# Substitutions in a minibinder against ribonuclease VapC

The target was ribonuclease VapC, with this sequence: MVVDTSAVIAILWNEPERHPFVAAVQADATRLISAGSALEAAVVVMRRTGPETASRAAAELDAVMNQLGLAIEPVTAAQAGIAREAYRRYGKGCHRAGLNFGDCLAYALAKDSDEPLLFKGGDFALTDVIPVPVKPGTMP

The starting design was a 65-residue minibinder: MSEEEREEMRKKVREAIEVLREVDDKLYEILNYLRARGAPPEDVLNVSSAHFFVLFAIHELNKML

Here is the predicted structure of the unmutated complex.
């Protein structure tokens, strides 16, 4: 699977989706995250904790991604092409899916690796990405 | 509010931040302990979330200084 920023943040912030997301990650032998999504997650946690503690917050994010066994994948030229086409088809202002910059990078890794995507929210559900199946009963 | 009242408020806020930094250091010690022992993922994630919430609280209080 590929793990989107939204799923990493749901796990870190103990959102209702944490338990089913961790279970889904643990059940898959392939566990990828785009370098773009890893940076986006770091920006989120550093903004929420502020500049004084940003290094400690980023280090804890790295420890959690390691514990989940996430492999950070580079953003390649091929993925930039896939992400650009994803933005044309599903991007904010072009489609009701409304994918942003970071969404297109997670989408591109999922397409390039032929892997399903783990995400929170409805944006990707309106695209042709294959979602990771998540057990019912704790979804918002 | 007088300058004296504002300075007294900032002193109280700094004291609260120092307590939270001590809690943060303790949570970091707990995380290191749990990870070294291969603790269940749920236990580590609970302490990790508490760690982020303490860092967030420190940040909110720093806005008052």
């Amino acid at each position: 699977m590929v793990v989107d920023t939204s799923a990493v943040i749901a796990i870190l912030w103990n959102e209702p989706e944490r338990h089913p997301f961790v279970a889904a990650v643990q059940a898959d032998a392939t566990r990828l995250i785009s370098a773009g999504s890893a940076l986006e997650a770091a920006v989120v946690v550093m903004r929420r904790t502020g500049p004084e503690t940003a290094s400690r917050a980023a280090a804890e994010l790295d420890a959690v991604m390691n514990q989940l066994g996430l492999a950070i994948e580079p953003v390649t030229a091929a993925q930039a092409g896939i992400a650009r086409e994803a933005y044309r088809r599903y991007g904010k202002g072009c489609h009701r899916a409304g994918l942003n910059f970071g969404d297109c990078l997670a989408y591109a890794l999922a397409k390039d690796s032929d892997e399903p995507l783990l995400f929170k929210g409805g944006d990707f559900a309106l695209t042709d990405v294959i979602p990771v199946p998540v057990k019912p009963g704790t979804m918002p | 509010m007088s300058e004296e009242e504002r300075e007294e408020m900032r002193k109280k806020v700094r004291e609260a931040i120092e307590v939270l930094r001590e809690v943060d250091d303790k949570l970091y010690e707990i995380l290191n302990y749990l990870r070294a022992r291969g603790a269940p993922p749920e236990d580590v994630l609970n302490v990790s979330s508490a760690h982020f919430f303490v860092l967030f609280a420190i940040h909110e209080l720093n806005k008052m200084l």

All structures and changes in binding described here were predicted by computation, and none was measured.

## The binder's second helix

The first step combined L to K at position 45, S to K at position 49 and H to N at position 59, all in the binder's second helix. The variant was predicted to bind more weakly than the starting design. Neither could be placed reliably on the target, so there were no contacts to explain the difference, and the starting sequence remained the working design.

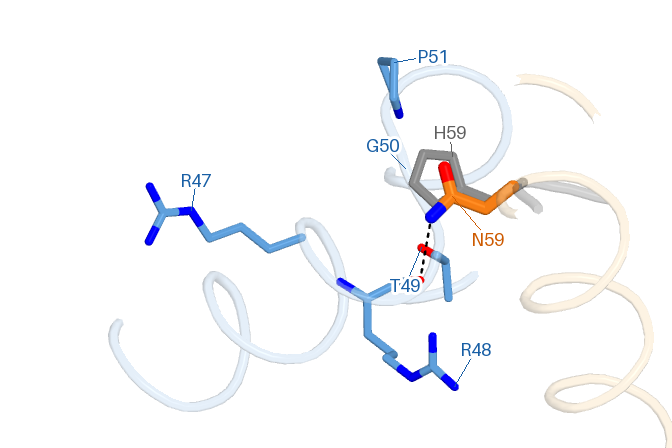
H to N at binder position 59, near target residues R47 to P51, with the old side chain in gray, the new one in orange and the target's residues in blue. Only one of the repeated predictions is pictured each time, with dashes for its possible hydrogen bonds; the text follows the consensus of the predictions, so the two can differ.

Changing N to D at position 62 left predicted binding about the same. This put a negative charge near the end of the helix, but the binder still had no dependable position on the target. The substitution was not kept.

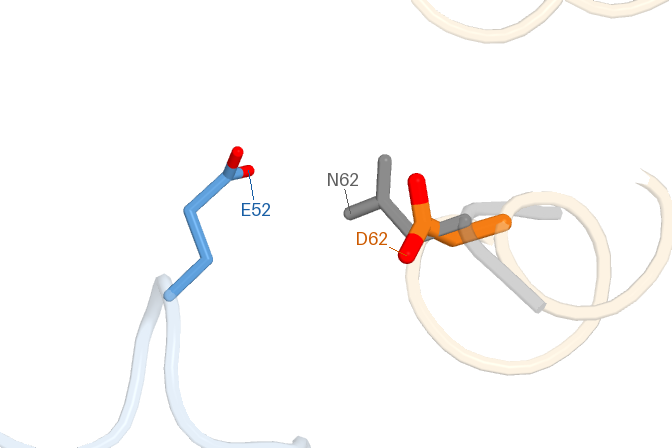
N to D at binder position 62, shown with the target's E52.

## Around the target's R56 and W13

With R to F at position 21, in the first helix, the design was expected to be a stronger binder. The complex now had a well-defined arrangement, in which the new ring lay against the target's T53 and R56. An arginine here might have been repelled by R56, whereas an aromatic ring can rest comfortably on an arginine side chain. This variant became the working design.

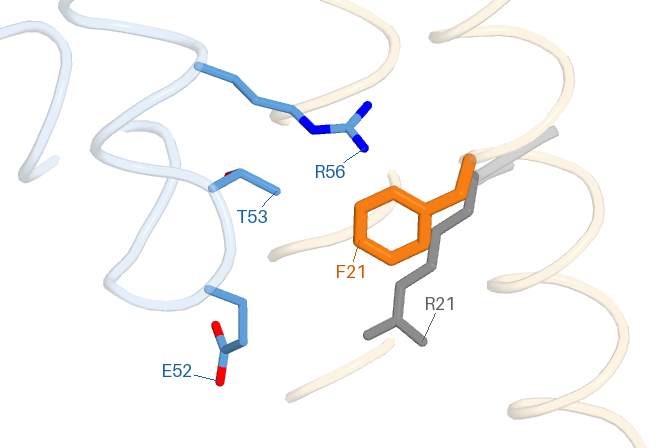
R to F at binder position 21, with the target's E52, T53 and R56.

The next step, F to E at position 56, outperformed that design in silico and was carried forward. The phenylalanine had touched the target's W13, R48 and T49. The glutamate stayed against W13 and also formed a hydrogen bond with it, as suits an indole ring with an NH to donate. Elsewhere, the binder's Y28 settled against the target's R56 and hydrogen-bonded to its backbone. Position 56 appeared to gain more from a polar partner for W13 than from a broad nonpolar surface.

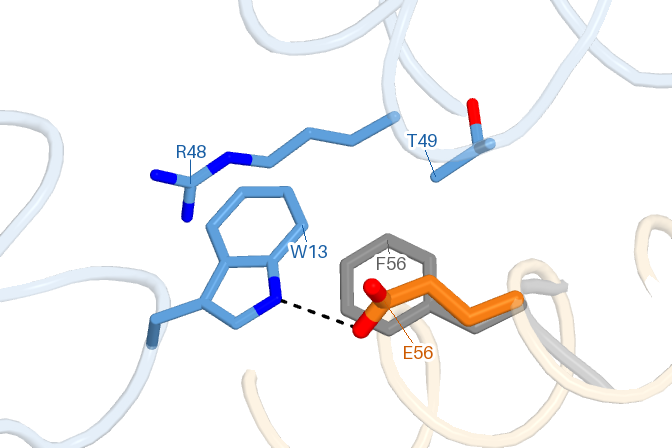
F to E at binder position 56, with the target's W13, R48 and T49.

Substituting L to D at position 55 made the design far less likely to bind, by the model. The leucine had nestled among the target's T49, T53, R56 and A57, and with aspartate the binder could no longer be placed with confidence. A short, charged side chain probably could not fill this space or repay the cost of shedding its water. The leucine stayed.

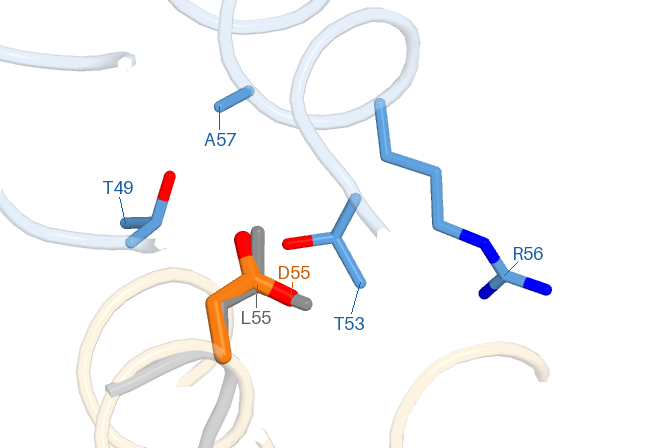
L to D at binder position 55, with the variant laid onto the earlier design's pose beside the target's T49, T53, R56 and A57.

After F to M at position 52, the design was neither a better nor a poorer predicted binder. Methionine reached the same target residues as phenylalanine, namely L12, W13, V45, A57 and E60, although the binder's Y28 lost its contacts with the target's R56. This largely nonpolar pocket seemed to need hydrophobic bulk more than an aromatic ring. The working design kept phenylalanine.

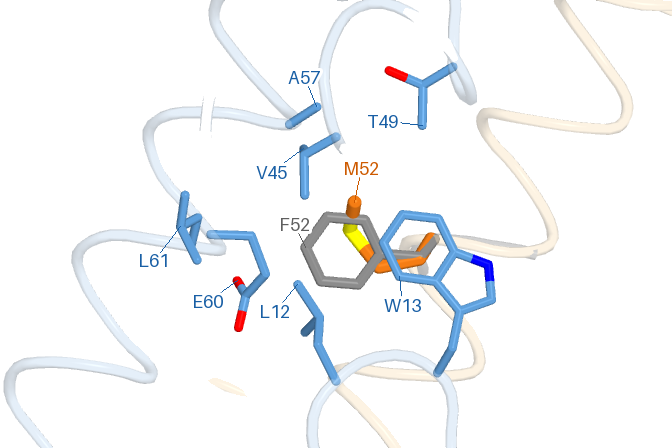
F to M at binder position 52, among target residues including L12, W13, V45, A57 and E60.

One step joined D to T at position 25, E to A at position 42 and L to V at position 55. It underperformed in silico and was set aside. The binder's D25 had formed a salt bridge with the target's R56, which threonine only grazed, and A42 lost the glutamate's faint contact with the target's R18 and H19. Valine at 55 still met the target's T49 and T53 but fell short of R56 and A57. Some contacts appeared elsewhere and others vanished. The smaller side chain at 55 was a plausible cause, but its effect could not be separated from the rest.

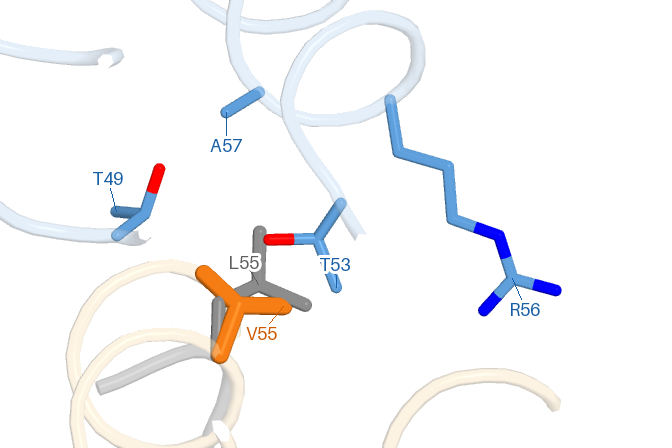
L to V at binder position 55, with the target's T49, T53, R56 and A57.

## The target's E60 and Q67 and the surrounding surface

R to Y at position 35, in the first helix, gave a design predicted to bind much more weakly, and it was dropped. The arginine had formed a salt bridge with the target's E60. Tyrosine hydrogen-bonded to E60 and leaned on the target's A63 and Q67, while the binder's F21, V44 and L45 lost contact with the target's R56, Q67 and R18, respectively. A neutral hydrogen bond was apparently a poor replacement for the charge pair, and the ring may also have disturbed the fit of both helices.

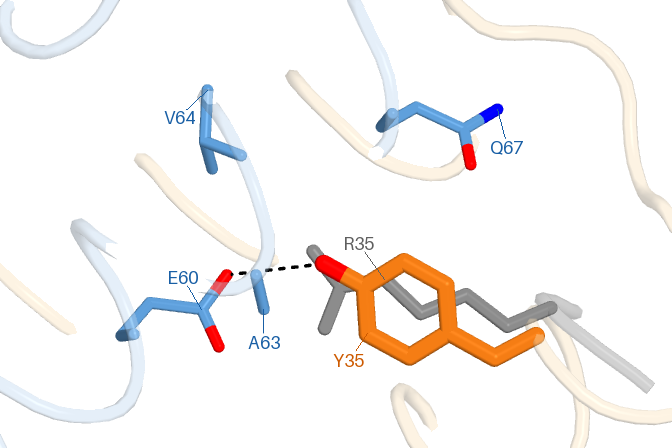
R to Y at binder position 35, with the target's E60, A63, V64 and Q67.

Together, H to R at position 51, F to K at position 53 and H to N at position 59 yielded a better predicted binder. Histidine at 51 had rested against the target's R56 and E60; arginine formed a salt bridge with E60, despite lying close to the like charge of R56. Lysine at 53 only brushed the target's W13, which phenylalanine had touched more fully. Asparagine at 59 kept the histidine's contacts with the target's T49 and G50 and added a hydrogen bond to the backbone of R48.

The binder's F21, L45 and I58 also gained contacts, while its Y28 lost its hold on the target's R56. The new polar interactions may have helped, but no single substitution could be credited, and N59 had also been part of the weaker variant in the first step. All three entered the working design.

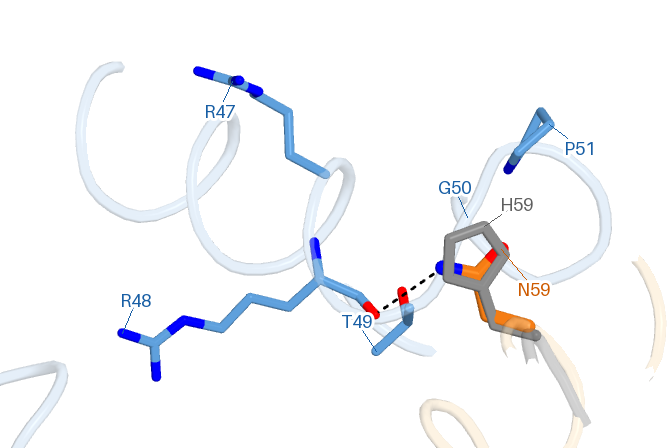
H to N at binder position 59, with target residues R47 to P51.

On this new background, F to M at position 52 again made no real difference to predicted binding. Methionine occupied the same pocket, and added contacts from the binder's S49, R51 and K53 brought no clear benefit. Phenylalanine was retained.

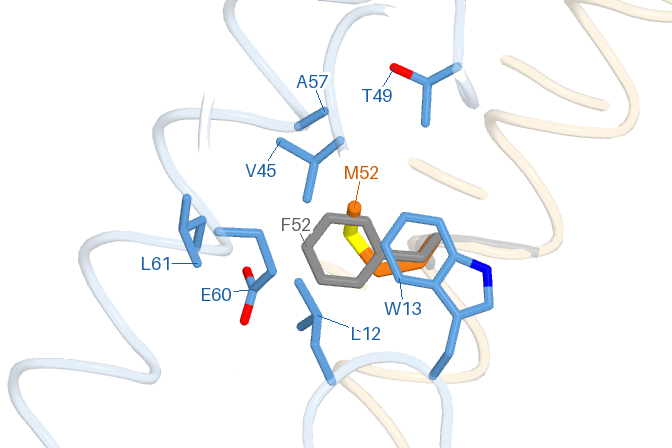
F to M at binder position 52, with target residues including L12, W13, V45, A57 and E60.

The design was predicted to bind more tightly with P to L at position 41. Proline, near the start of the second helix, had scarcely reached the target's Q26 and Q67, whereas leucine lay against both. The binder's R35 gained a hydrogen bond to the target's Q67, and its S49 lost one to the target's R18. The longer side chain probably covered more of the glutamines' nonpolar stems. Leucine was adopted.

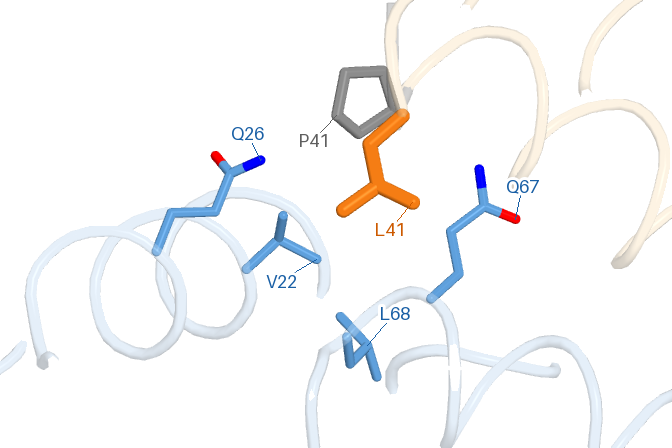
P to L at binder position 41, with the target's V22, Q26, Q67 and L68.

## Between the target's R18 and R56

L to K at position 45, this time alone, produced a much poorer predicted binder and was rejected. The leucine had sat among the target's I11, R18, V22 and V64, with its backbone hydrogen-bonded to R18. With lysine the binder took up a different pose, in which this residue met the target's A63 and Q67. A positive charge was presumably unwelcome in a greasy hollow bordered by an arginine.

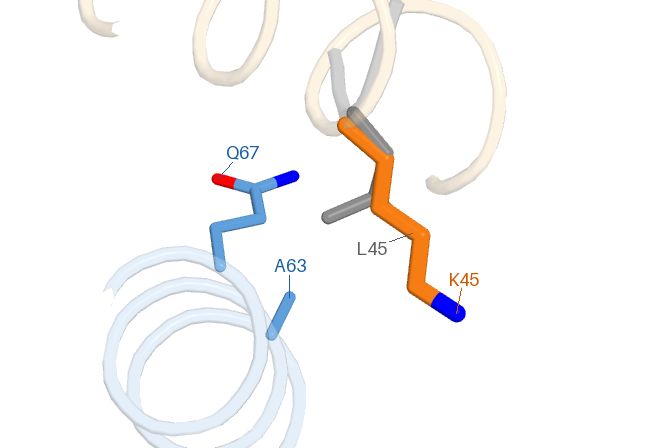
L to K at binder position 45, with the old binder laid onto the new pose near the target's A63 and Q67.

A far weaker binder was expected from R to N at position 51. The salt bridge with the target's E60 disappeared, and the binder docked differently, with asparagine hydrogen-bonded to the target's R18. This suggested that the long, positive side chain helped hold the binder's orientation, so arginine stayed.

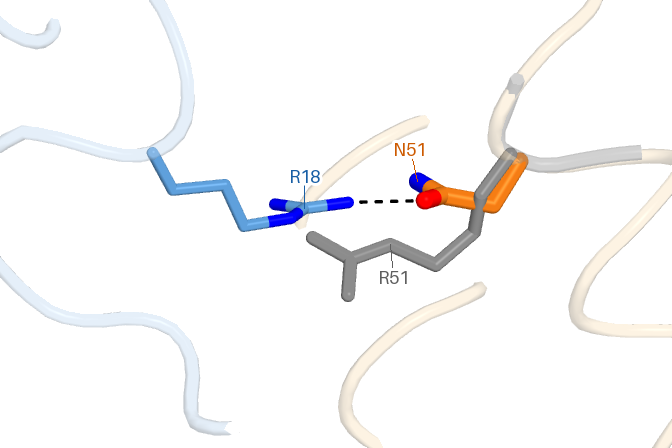
R to N at binder position 51, with the old binder laid onto the new pose near the target's R18.

Reversing the charge, R to E at position 51, underperformed by a wide margin in silico. Glutamate formed a salt bridge with the target's R18, not with R56, which had lain close to the arginine. The binder's F21 and L55 lost contact with the target's R56, and its L45 with the target's V22. Repulsion from the target's E60 may have displaced the helix, and the working design was left unchanged.

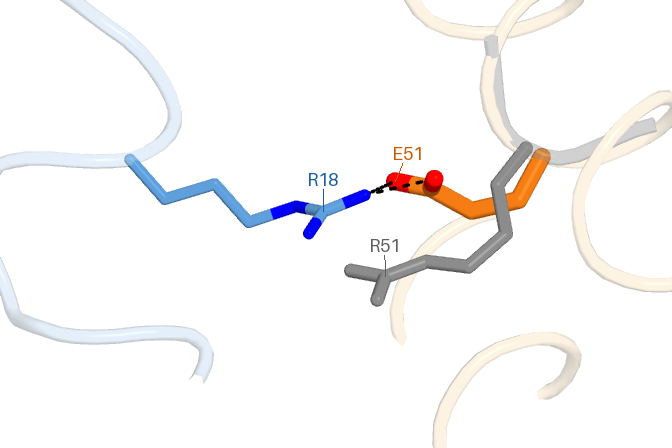
R to E at binder position 51, with the old binder laid onto the new pose near the target's R18.

With D to E at position 25, the design was about as likely to bind as before, by the model. The aspartate's salt bridge with the target's R56 was lost, glutamate found no lasting partner, and the binder's L45 and L55 each lost some contact. That bridge therefore seemed dispensable, although the working design kept aspartate.

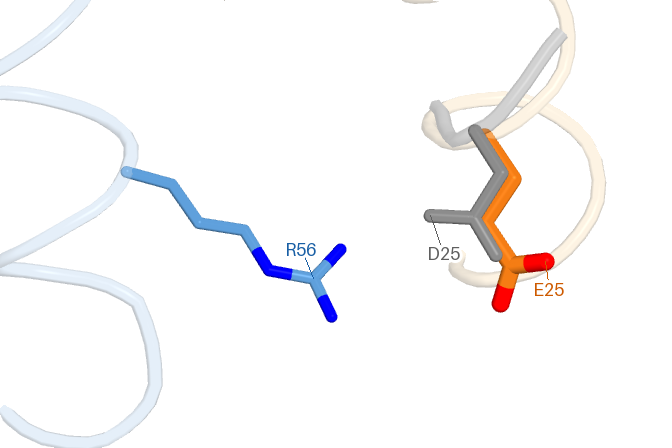
D to E at binder position 25, with the target's R56.

The combination of V to Q at position 44, N to Y at position 46 and S to M at position 49 was predicted to bind far more weakly. Glutamine kept the valine's contact with the target's Q67 and added a hydrogen bond. Tyrosine, however, lost the asparagine's hydrogen bond to the target's R18, and methionine traded the serine's bond to the backbone of target L12 for contact with W13. Despite gains elsewhere, the binder's R35 lost its bond to the target's Q67, and its L45 loosened from the target's R18 and V22. The larger side chains may have crowded a close-fitting stretch, though none was tested alone. They were not kept.

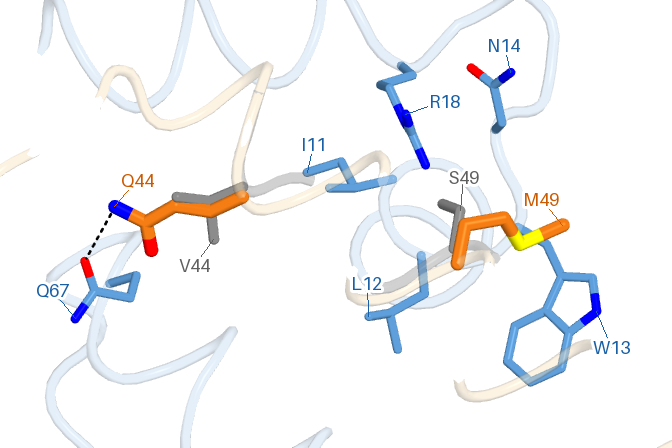
S to M at binder position 49 and V to Q at position 44, with target residues including L12, W13, R18 and Q67.

Another step brought D to E at position 24, L to A at position 45 and S to K at position 49. The variant was much less likely to bind, by the model, and was discarded. It had no reliable placement, whereas the original residues had provided a salt bridge to the target's R56, filled the hollow by its V22 and bonded to its L12 backbone. Emptying that hollow could explain the outcome, but the other substitutions might also have contributed.

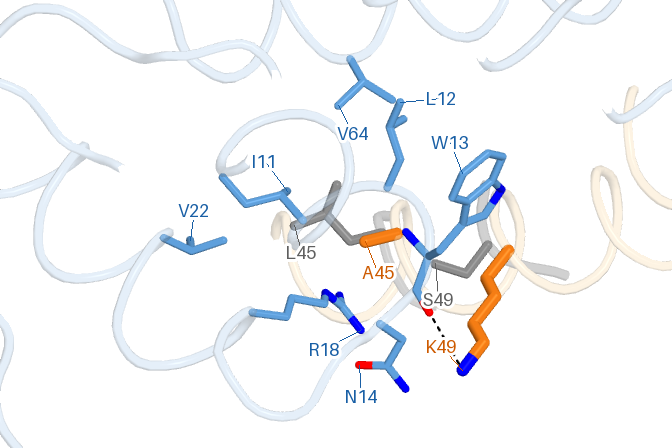
L to A at binder position 45 and S to K at position 49, with target residues including I11, L12, R18, V22 and V64.

D to Q at position 25, L to A at position 55 and E to M at position 56 together gave a far poorer predicted binder. Glutamine lost the salt bridge with the target's R56, and alanine reached the target's T49 and T53 but not R56 or A57. Methionine lay against the target's W13, R48 and T49 without the glutamate's hydrogen bond, and the binder's L45 again loosened. Since the bridge from position 25 had been lost before at little cost, positions 55 and 56 were the likelier causes. None of these substitutions was retained.

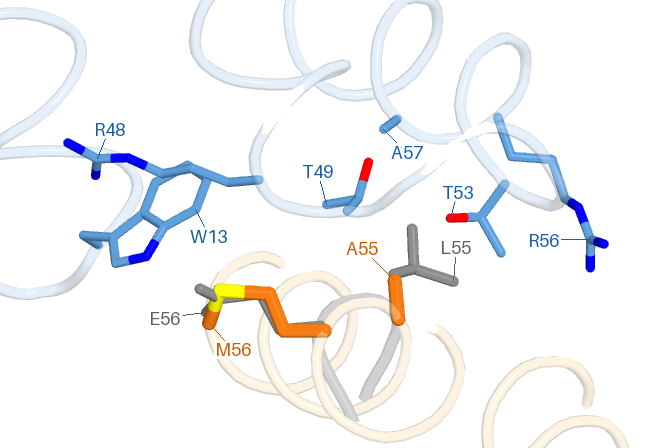
L to A at binder position 55 and E to M at position 56, with the target's W13, R48, T49, T53, R56 and A57.

## The interface as a whole

The best design was the one reached with leucine at position 41, and it also carried F21, R51, K53, E56 and N59. It had a confidently modelled interface and was predicted to bind far more tightly than the starting design.

Its sequence was: MSEEEREEMRKKVREAIEVLFEVDDKLYEILNYLRARGAPLEDVLNVSSARFKVLEAINELNKML

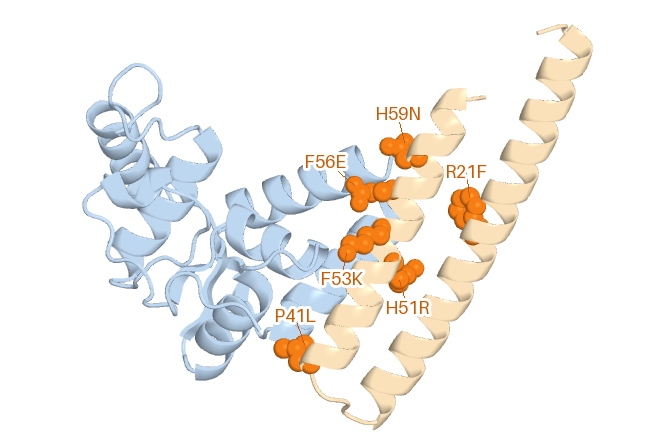
The whole final complex, with the target in pale blue, the binder in pale orange and the side chains that differ from the start as orange spheres.

The predictions favored a row of substantial nonpolar side chains along the binder's second helix. Leucine at 45 filled the hollow by the target's I11, V22 and V64, phenylalanine or methionine at 52 occupied the pocket by its L12, W13 and V45, and leucine at 55 sat between its T49 and A57. At the margins, phenylalanine at 21 lay on the target's T53 and R56, and leucine at 41 on its Q26 and Q67.

Around this core, the predictions favored arginines at binder positions 35 and 51 for the target's E60, and glutamate at 56 for its W13. The binder's N46, S49 and N59 supplied hydrogen bonds, and its D24 and D25 paired with the target's R56, although these had less individual support and the D25 bridge appeared optional. The predictions argued against charge at 45 or 55 and against replacing either arginine facing E60. Less firmly, because the substitutions came in groups, they also disfavored smaller side chains at 45 and 55 and added bulk at 44, 46 and 49.